The target is bacterial 3-dehydroquinate dehydratase. Its binding site is an exposed strand edge beside a largely hydrophobic surface formed by a loop and a helix.

Target sequence: MKILILNGPNLNLIAQRDKSNYGGKDFNIILEELKKEFQDVIFSYFQSNSEGELIDKIHEASKIYDGLIINPGGYAHTSVAIKDALEICKIPKIEVHLSNLAQREDFRQNLLTASSCDGYISGLKDLGYYLAVIAVKRLNSERSYT

Starting minibinder: MKHSIAIKVKNKEKVKKAAREYLGYVEIKVRDDSNGNPVAVIYFDDDDDDIIELVVKIILALLS

Backbone model:
Amino acid sequence: MKILILNGPNLNLIAQRDKSNYGGKDFNIILEELKKEFQDVIFSYFQSNSEGELIDKIHEASKIYDGLIINPGGYAHTSVAIKDALEICKIPKIEVHLSNLAQREDFRQNLLTASSCDGYISGLKDLGYYLAVIAVKRLNSERSYT
Amino acid sequence: MKHSIAIKVKNKEKVKKAAREYLGYVEIKVRDDSNGNPVAVIYFDDDDDDIIELVVKIILALLS
């Protein structure tokens, strides 16, 4: 099973961003932990601050991968273009966002890209990615009937 | 509550049953997204191993 993880703007700097809520880890550490936990999954990783590069990777993902995990950063609120790319992409898709629930509950109605995914997970740091892998694997085990 | 997970689901009744079954452990609500798809939202305060294991079981059940 091949899963692509896409991180959007500023997510190459996760360790520097939101230290007050959790210990902060470089994403390479998170990725290595996922590989150890899910040895039956082949992970690919791509991060970009560019909307266009993220769109191109989403288009590629539907042809190469069995699942997509995306954290679009701020584009989650604004990018109709990424939303449309995700809608076209037919593999299982889970969105991850680092925002906490109490500050972002009203913004959940405005998460443009999440509406084109099979689900989203917020406020959980590195655990959000772990749970996203579980969800993608489950959706893939069921895809033989779709 | 500090943490939330929202997952698109096939069956609202399954979410409502889970919400009653796990009352007092986690809070589960059913909502519709902007496209009318049903979404289960799981809220919880603790991230200890017991709660996370429970949340994983709920996600797997709701996605089945």

All structures and binding outcomes here are computed, and none is measured. The binder's first strand pairs with the target's strand edge through backbone hydrogen bonds to Asp118, Tyr120 and Ser122, while its second helix lies along the target helix. Mutations are always in the 64-residue binder, and higher residue numbers belong to the target. Each variant is made from, and compared with, the best design so far, called the reference.

In this binder, lysine 8 to aspartate with valine 56 to phenylalanine is predicted to reduce binding sharply. Lys8, on the first strand, hydrogen-bonds to the backbone of target Ser115 and Cys117, and Val56 rests against target Ile134. The variant cannot be placed reliably and is dropped. Aspartate may repel target Asp118, or phenylalanine may crowd the helices.

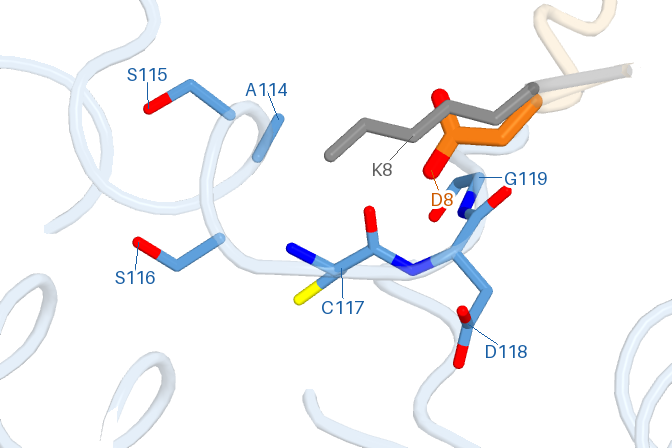
Lysine 8 to aspartate overlaid on the reference pose, with the old side chain gray, the new one orange, and target residues including Ser115, Cys117 and Asp118 blue. Throughout, dashed lines are the polar contacts of just the one model drawn; the discussion ignores those that don't recur across predictions.

Applied to the reference, lysine 8 to histidine with valine 56 to tyrosine strongly disfavors predicted binding. Again no dependable pose emerges. Histidine may lack lysine's reach to the target backbone, and tyrosine may be too large beside Ile134, but the effects cannot be separated. Neither is kept.

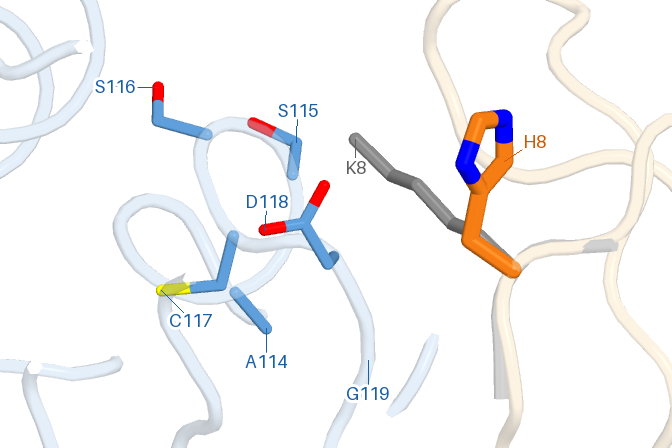
Lysine 8 to histidine overlaid on the reference pose, near target Ser115, Cys117 and Asp118.

If leucine 60 is changed to glutamate, the reference is expected to be roughly matched as a binder. Leu60, on the second helix, nestles against target Ile134 and Arg138 and makes a backbone hydrogen bond to the latter. Glutamate only grazes both, but binder Ile59 gains contact with target Ala135, which may compensate. Leucine stays.

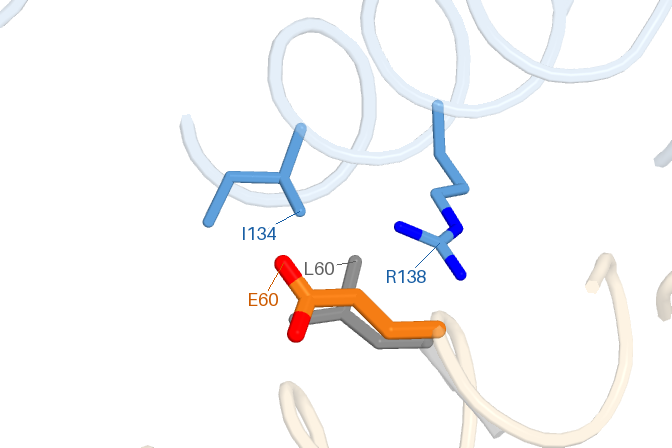
Leucine 60 to glutamate beside target Ile134 and Arg138.

The tyrosine 43 to histidine variant is predicted to be affinity-preserving. Tyr43, on the third strand, only brushes target Glu105, and histidine makes no lasting contact, so there seems little to lose. The reference is unchanged.

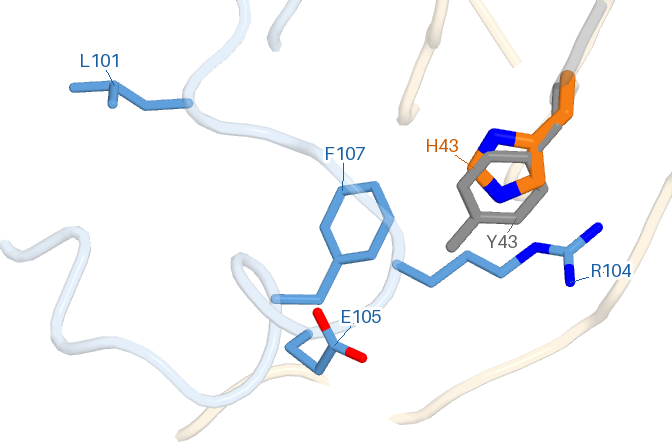
Tyrosine 43 to histidine near target Arg104, Glu105 and Phe107.

In this binder, lysine 10 to glutamate does not appreciably alter computed binding. Neither residue engages the target steadily from this loop, which probably explains why reversing the charge matters so little. The mutation is not adopted.

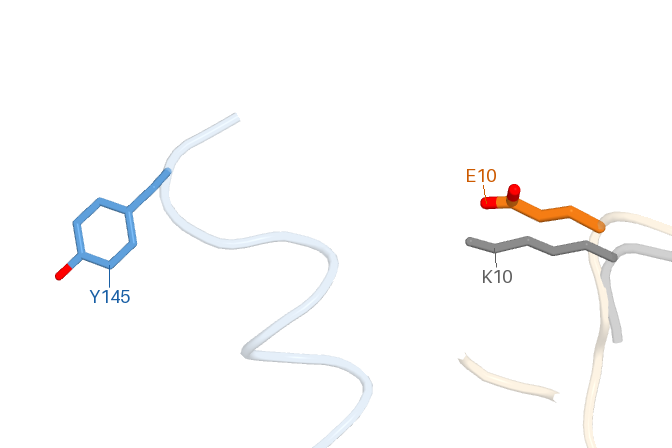
Lysine 10 to glutamate, shown with target Tyr145.

Applied to the reference, alanine 6 to leucine with isoleucine 7 to threonine heavily disfavors modelled binding. Ala6 pairs with the backbone of target Tyr120 and sits snugly against that residue, while Ile7 lightly touches a patch including target Ile94 and Ile121. The variant has no trustworthy pose and is discarded. Extra bulk at position 6 or polarity at position 7 could upset the strand pairing.

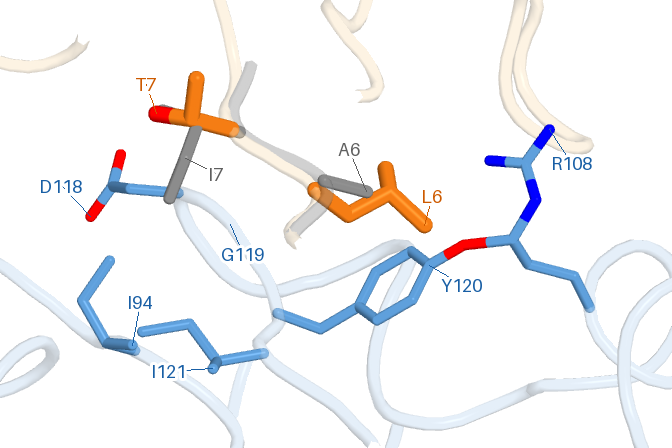
Alanine 6 to leucine and isoleucine 7 to threonine overlaid on the reference pose, near target Ile94, Tyr120 and Ile121.

If aspartate 33 to glutamine and isoleucine 52 to tryptophan go ahead, the reference is predicted to remain the better binder. Asp33 has no stable target contact, whereas Ile52 leans on target Leu127. An oversized ring between the helices is thus the likelier cause, although the pose is uncertain and neither mutation is tested alone.

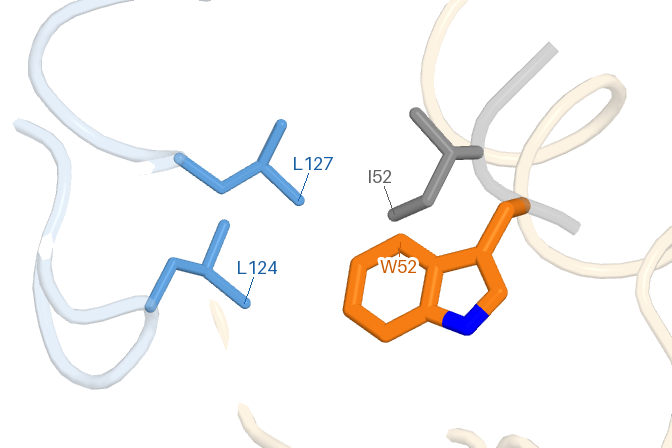
Isoleucine 52 to tryptophan beside target Leu124 and Leu127.

The variant combining serine 4 to threonine and isoleucine 5 to valine is predicted to be strongly affinity-enhancing. Thr4 keeps the backbone pairing with target Ser122 and trades serine's additional hydrogen bond for packing against Tyr120. Val5 still meets target Ile121 but gives up Leu124 and Leu131, and binder Ile59 settles against target Ala135. Threonine's preference for strands and a closer fit around the smaller valine may both contribute. The pair enters the reference.

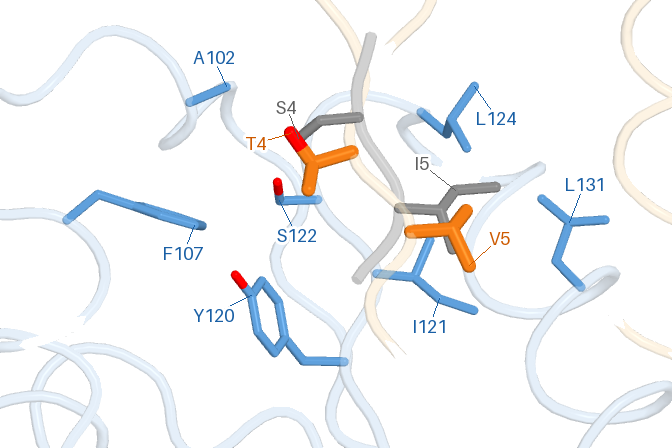
Serine 4 to threonine and isoleucine 5 to valine with target Tyr120, Ile121, Ser122, Leu124 and Leu131.

In this binder, asparagine 35 to histidine with leucine 60 to alanine reduces predicted binding. Position 35 has no steady target contact either way. Ala60 loses target Ile134 and only skims Arg138, and binder Leu63 loses target Ala135, although Ile52 gains Tyr130. Since glutamate is tolerated at position 60, alanine may simply be too short, but histidine's share is unknown. Both are left out.

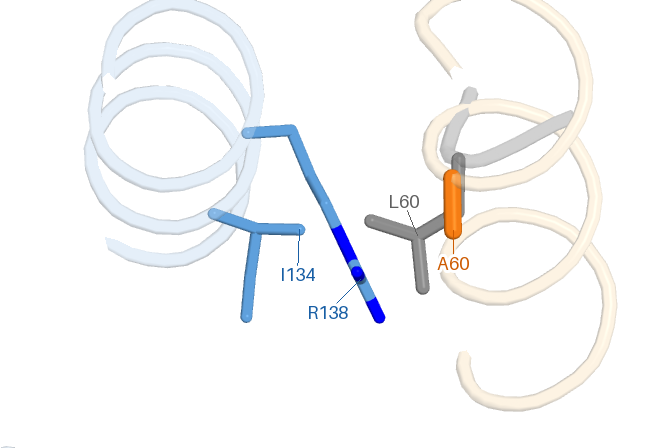
Leucine 60 to alanine beside target Ile134 and Arg138.

Applied to the reference, histidine 3 to tyrosine favors binding in the prediction. Histidine's hydrogen bond to the backbone of target Gly123 disappears, while packing against Gly123 and Leu124 remains. The larger ring may cover this nonpolar loop surface better. Tyr3 is carried forward.

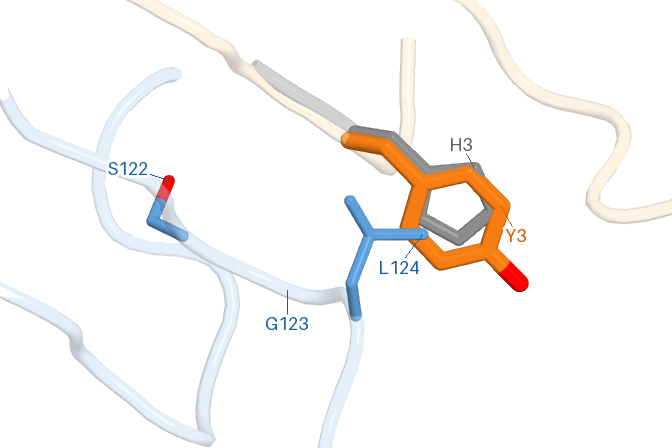
Histidine 3 to tyrosine with target Ser122, Gly123 and Leu124.

If isoleucine 7 is changed to leucine, the reference is expected to be outperformed. Here isoleucine just reaches target Asp118 and Gly119. Leucine adds light contact with Ile94 and Ala135, though binder Lys2 loses a backbone hydrogen bond to target Asn100. Branching farther from the backbone may suit this hydrophobic spot between strand and helix. Leu7 joins the reference.

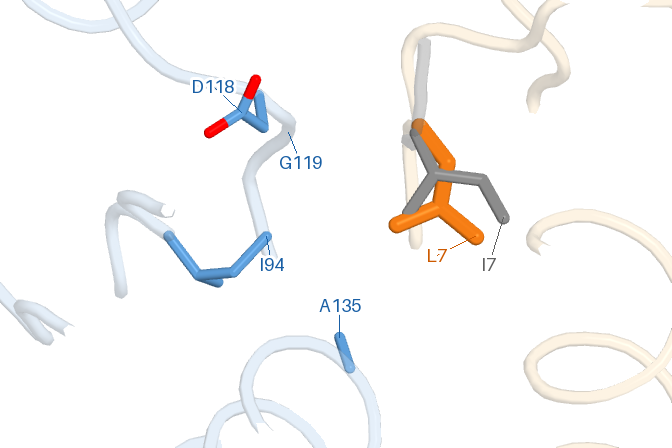
Isoleucine 7 to leucine among target Ile94, Asp118, Gly119 and Ala135.

The variant with arginine 31 to lysine and aspartate 47 to serine is computed to be affinity-preserving. Arg31 lies near the similarly charged target Arg108, whereas Lys31 has no persistent contact. Position 47 stays at the fringe of target Leu124 and Leu127. Any relief of repulsion brings no evident gain, and neither mutation is retained.

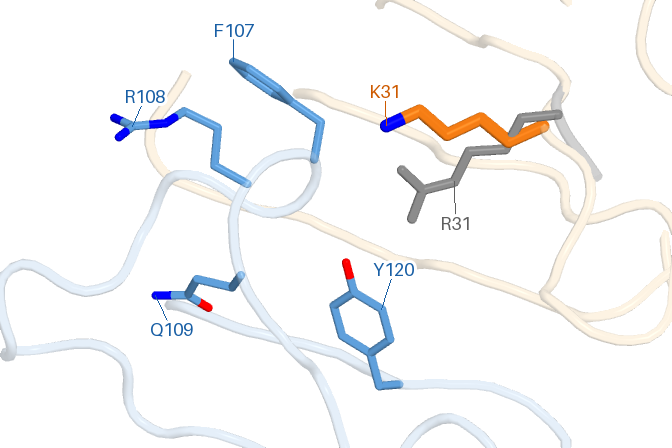
Arginine 31 to lysine near target Phe107, Arg108 and Tyr120.

In this binder, serine 64 to tryptophan is predicted to reduce binding. At the end of the chain, both side chains make only glancing contact with target Arg138 and Glu142, so the contacts do not explain the loss. Serine stays.

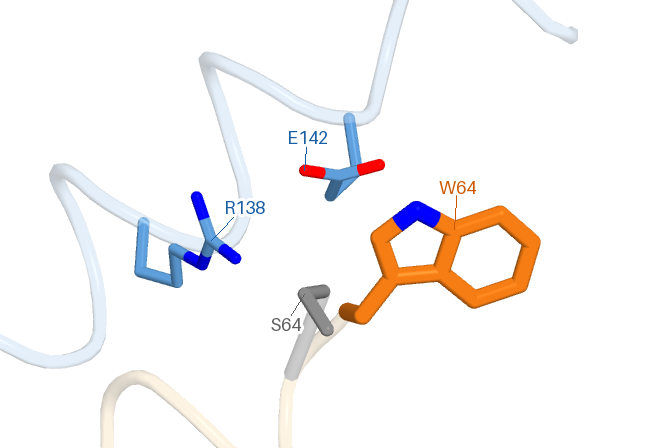
Serine 64 to tryptophan beside target Arg138 and Glu142.

Applied to the reference, lysine 2 to proline with asparagine 35 to lysine favors modelled binding. Pro2 keeps the same faint contacts with target Asn100, Ser122 and Gly123. Lys35 forms a salt bridge with target Glu87, where asparagine had no regular partner. The bridge is a plausible cause, but proline could also help by stiffening the start of the chain. Both are carried forward.

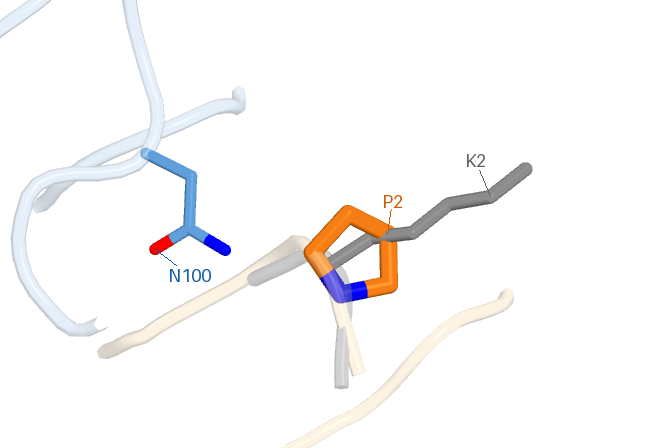
Lysine 2 to proline near target Asn100.

If serine 34 to aspartate and isoleucine 59 to methionine go ahead, the reference is predicted to be about equalled. Asp34 gains only marginal contact with target Lys83, and Met59 covers target Leu131 and Ala135 as isoleucine does. Either hydrophobic side chain appears to serve, and the reference stands.

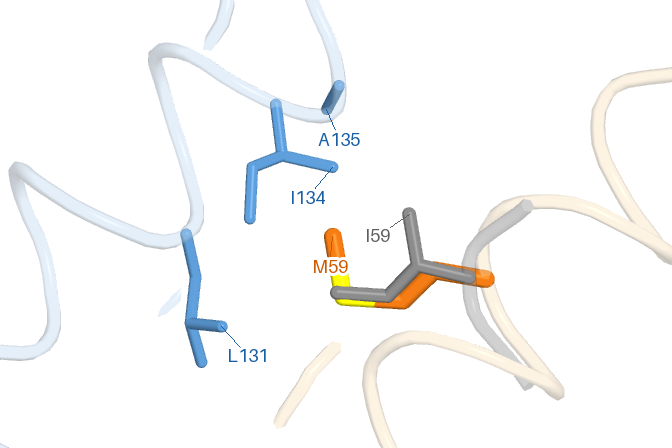
Isoleucine 59 to methionine with target Leu131, Ile134 and Ala135.

The phenylalanine 44 to glycine variant is predicted to be affinity-lowering. Phe44 reaches from the third strand to target Leu124, and glycine removes that contact. It may also loosen the binder's sheet. New packing between binder Ile52 and target Tyr130 apparently does not make up the difference, so phenylalanine remains.

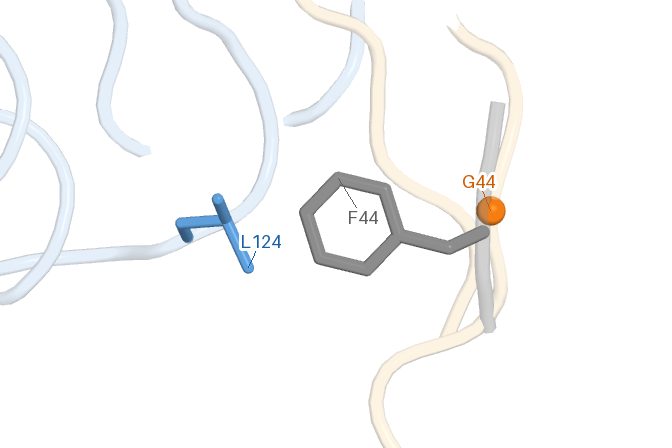
Phenylalanine 44 to glycine beside target Leu124.

In this binder, valine 39 to phenylalanine leaves expected binding about the same. Unlike valine, the ring lies against target Phe107, as binder Arg31 and Val41 now do too. However, binder Lys35 loses its salt bridge to Glu87 and sits near the positive target Lys83. The gains and losses may cancel, and valine is kept.

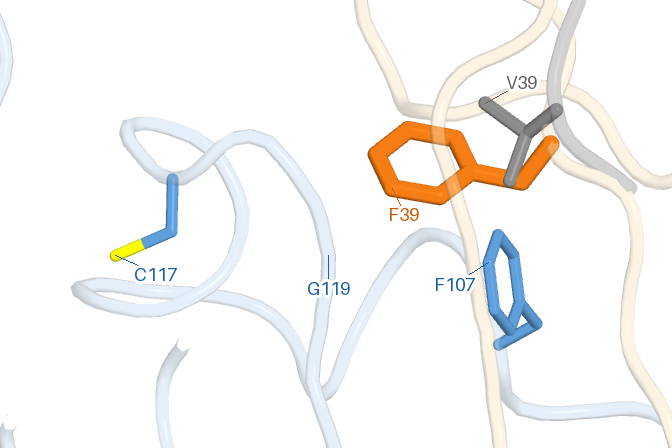
Valine 39 to phenylalanine with target Phe107, Cys117 and Gly119.

Applied to the reference, leucine 7 to histidine greatly disfavors predicted binding. Leucine's light contacts include target Ile94 and Ala135, while the histidine variant cannot be positioned with confidence and is rejected. A polar ring probably suits these nonpolar surroundings poorly, consistent with the earlier loss in the variant carrying Thr7.

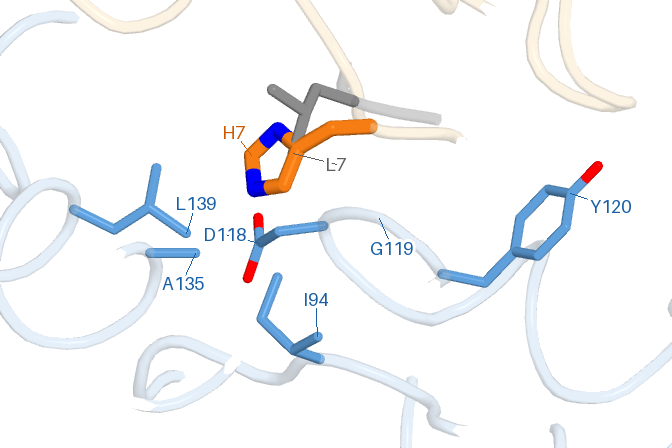
Leucine 7 to histidine among target Ile94, Gly119, Ala135 and Leu139.

The best design overall carries Pro2, Tyr3, Thr4, Val5, Leu7 and Lys35. It is predicted to bind far better than the start, and its interface is modelled with confidence.

Final sequence: MPYTVALKVKNKEKVKKAAREYLGYVEIKVRDDSKGNPVAVIYFDDDDDDIIELVVKIILALLS

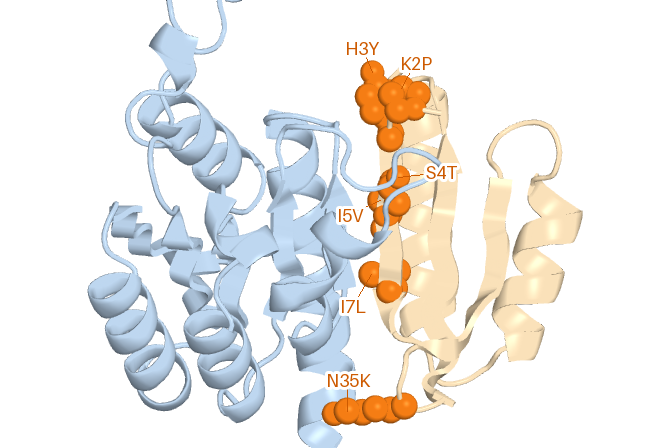
The final complex, with the target pale blue, the binder pale orange, and side chains that differ from the start as orange spheres.

The predictions favor a binder whose first strand pairs with the target's edge through positions 4, 6 and 8. Along it they prefer tyrosine at 3 over target Gly123 and Leu124, the compact branched pair Thr4 and Val5 against Tyr120 and Ile121, and leucine at 7, which matters more than its light contacts suggest. A small Ala6 and a long, positive Lys8 look worth keeping, though each is only changed alongside another mutation.

Hydrophobic side chains carry most of the remaining modelled interface: Phe44 on target Leu124, and Ile52, Ile59, Leu60 and Leu63 along the target helix from Leu127 to Leu139. Methionine appears acceptable at 59 and glutamate at 60. Lys35, facing target Glu87, is favored in combination with Pro2. The predictions argue against polar residues at 7, glycine at 44 and tryptophan at 64, and, less certainly because the evidence comes from paired mutations, against large aromatics at 52 or 56 and alanine at 60.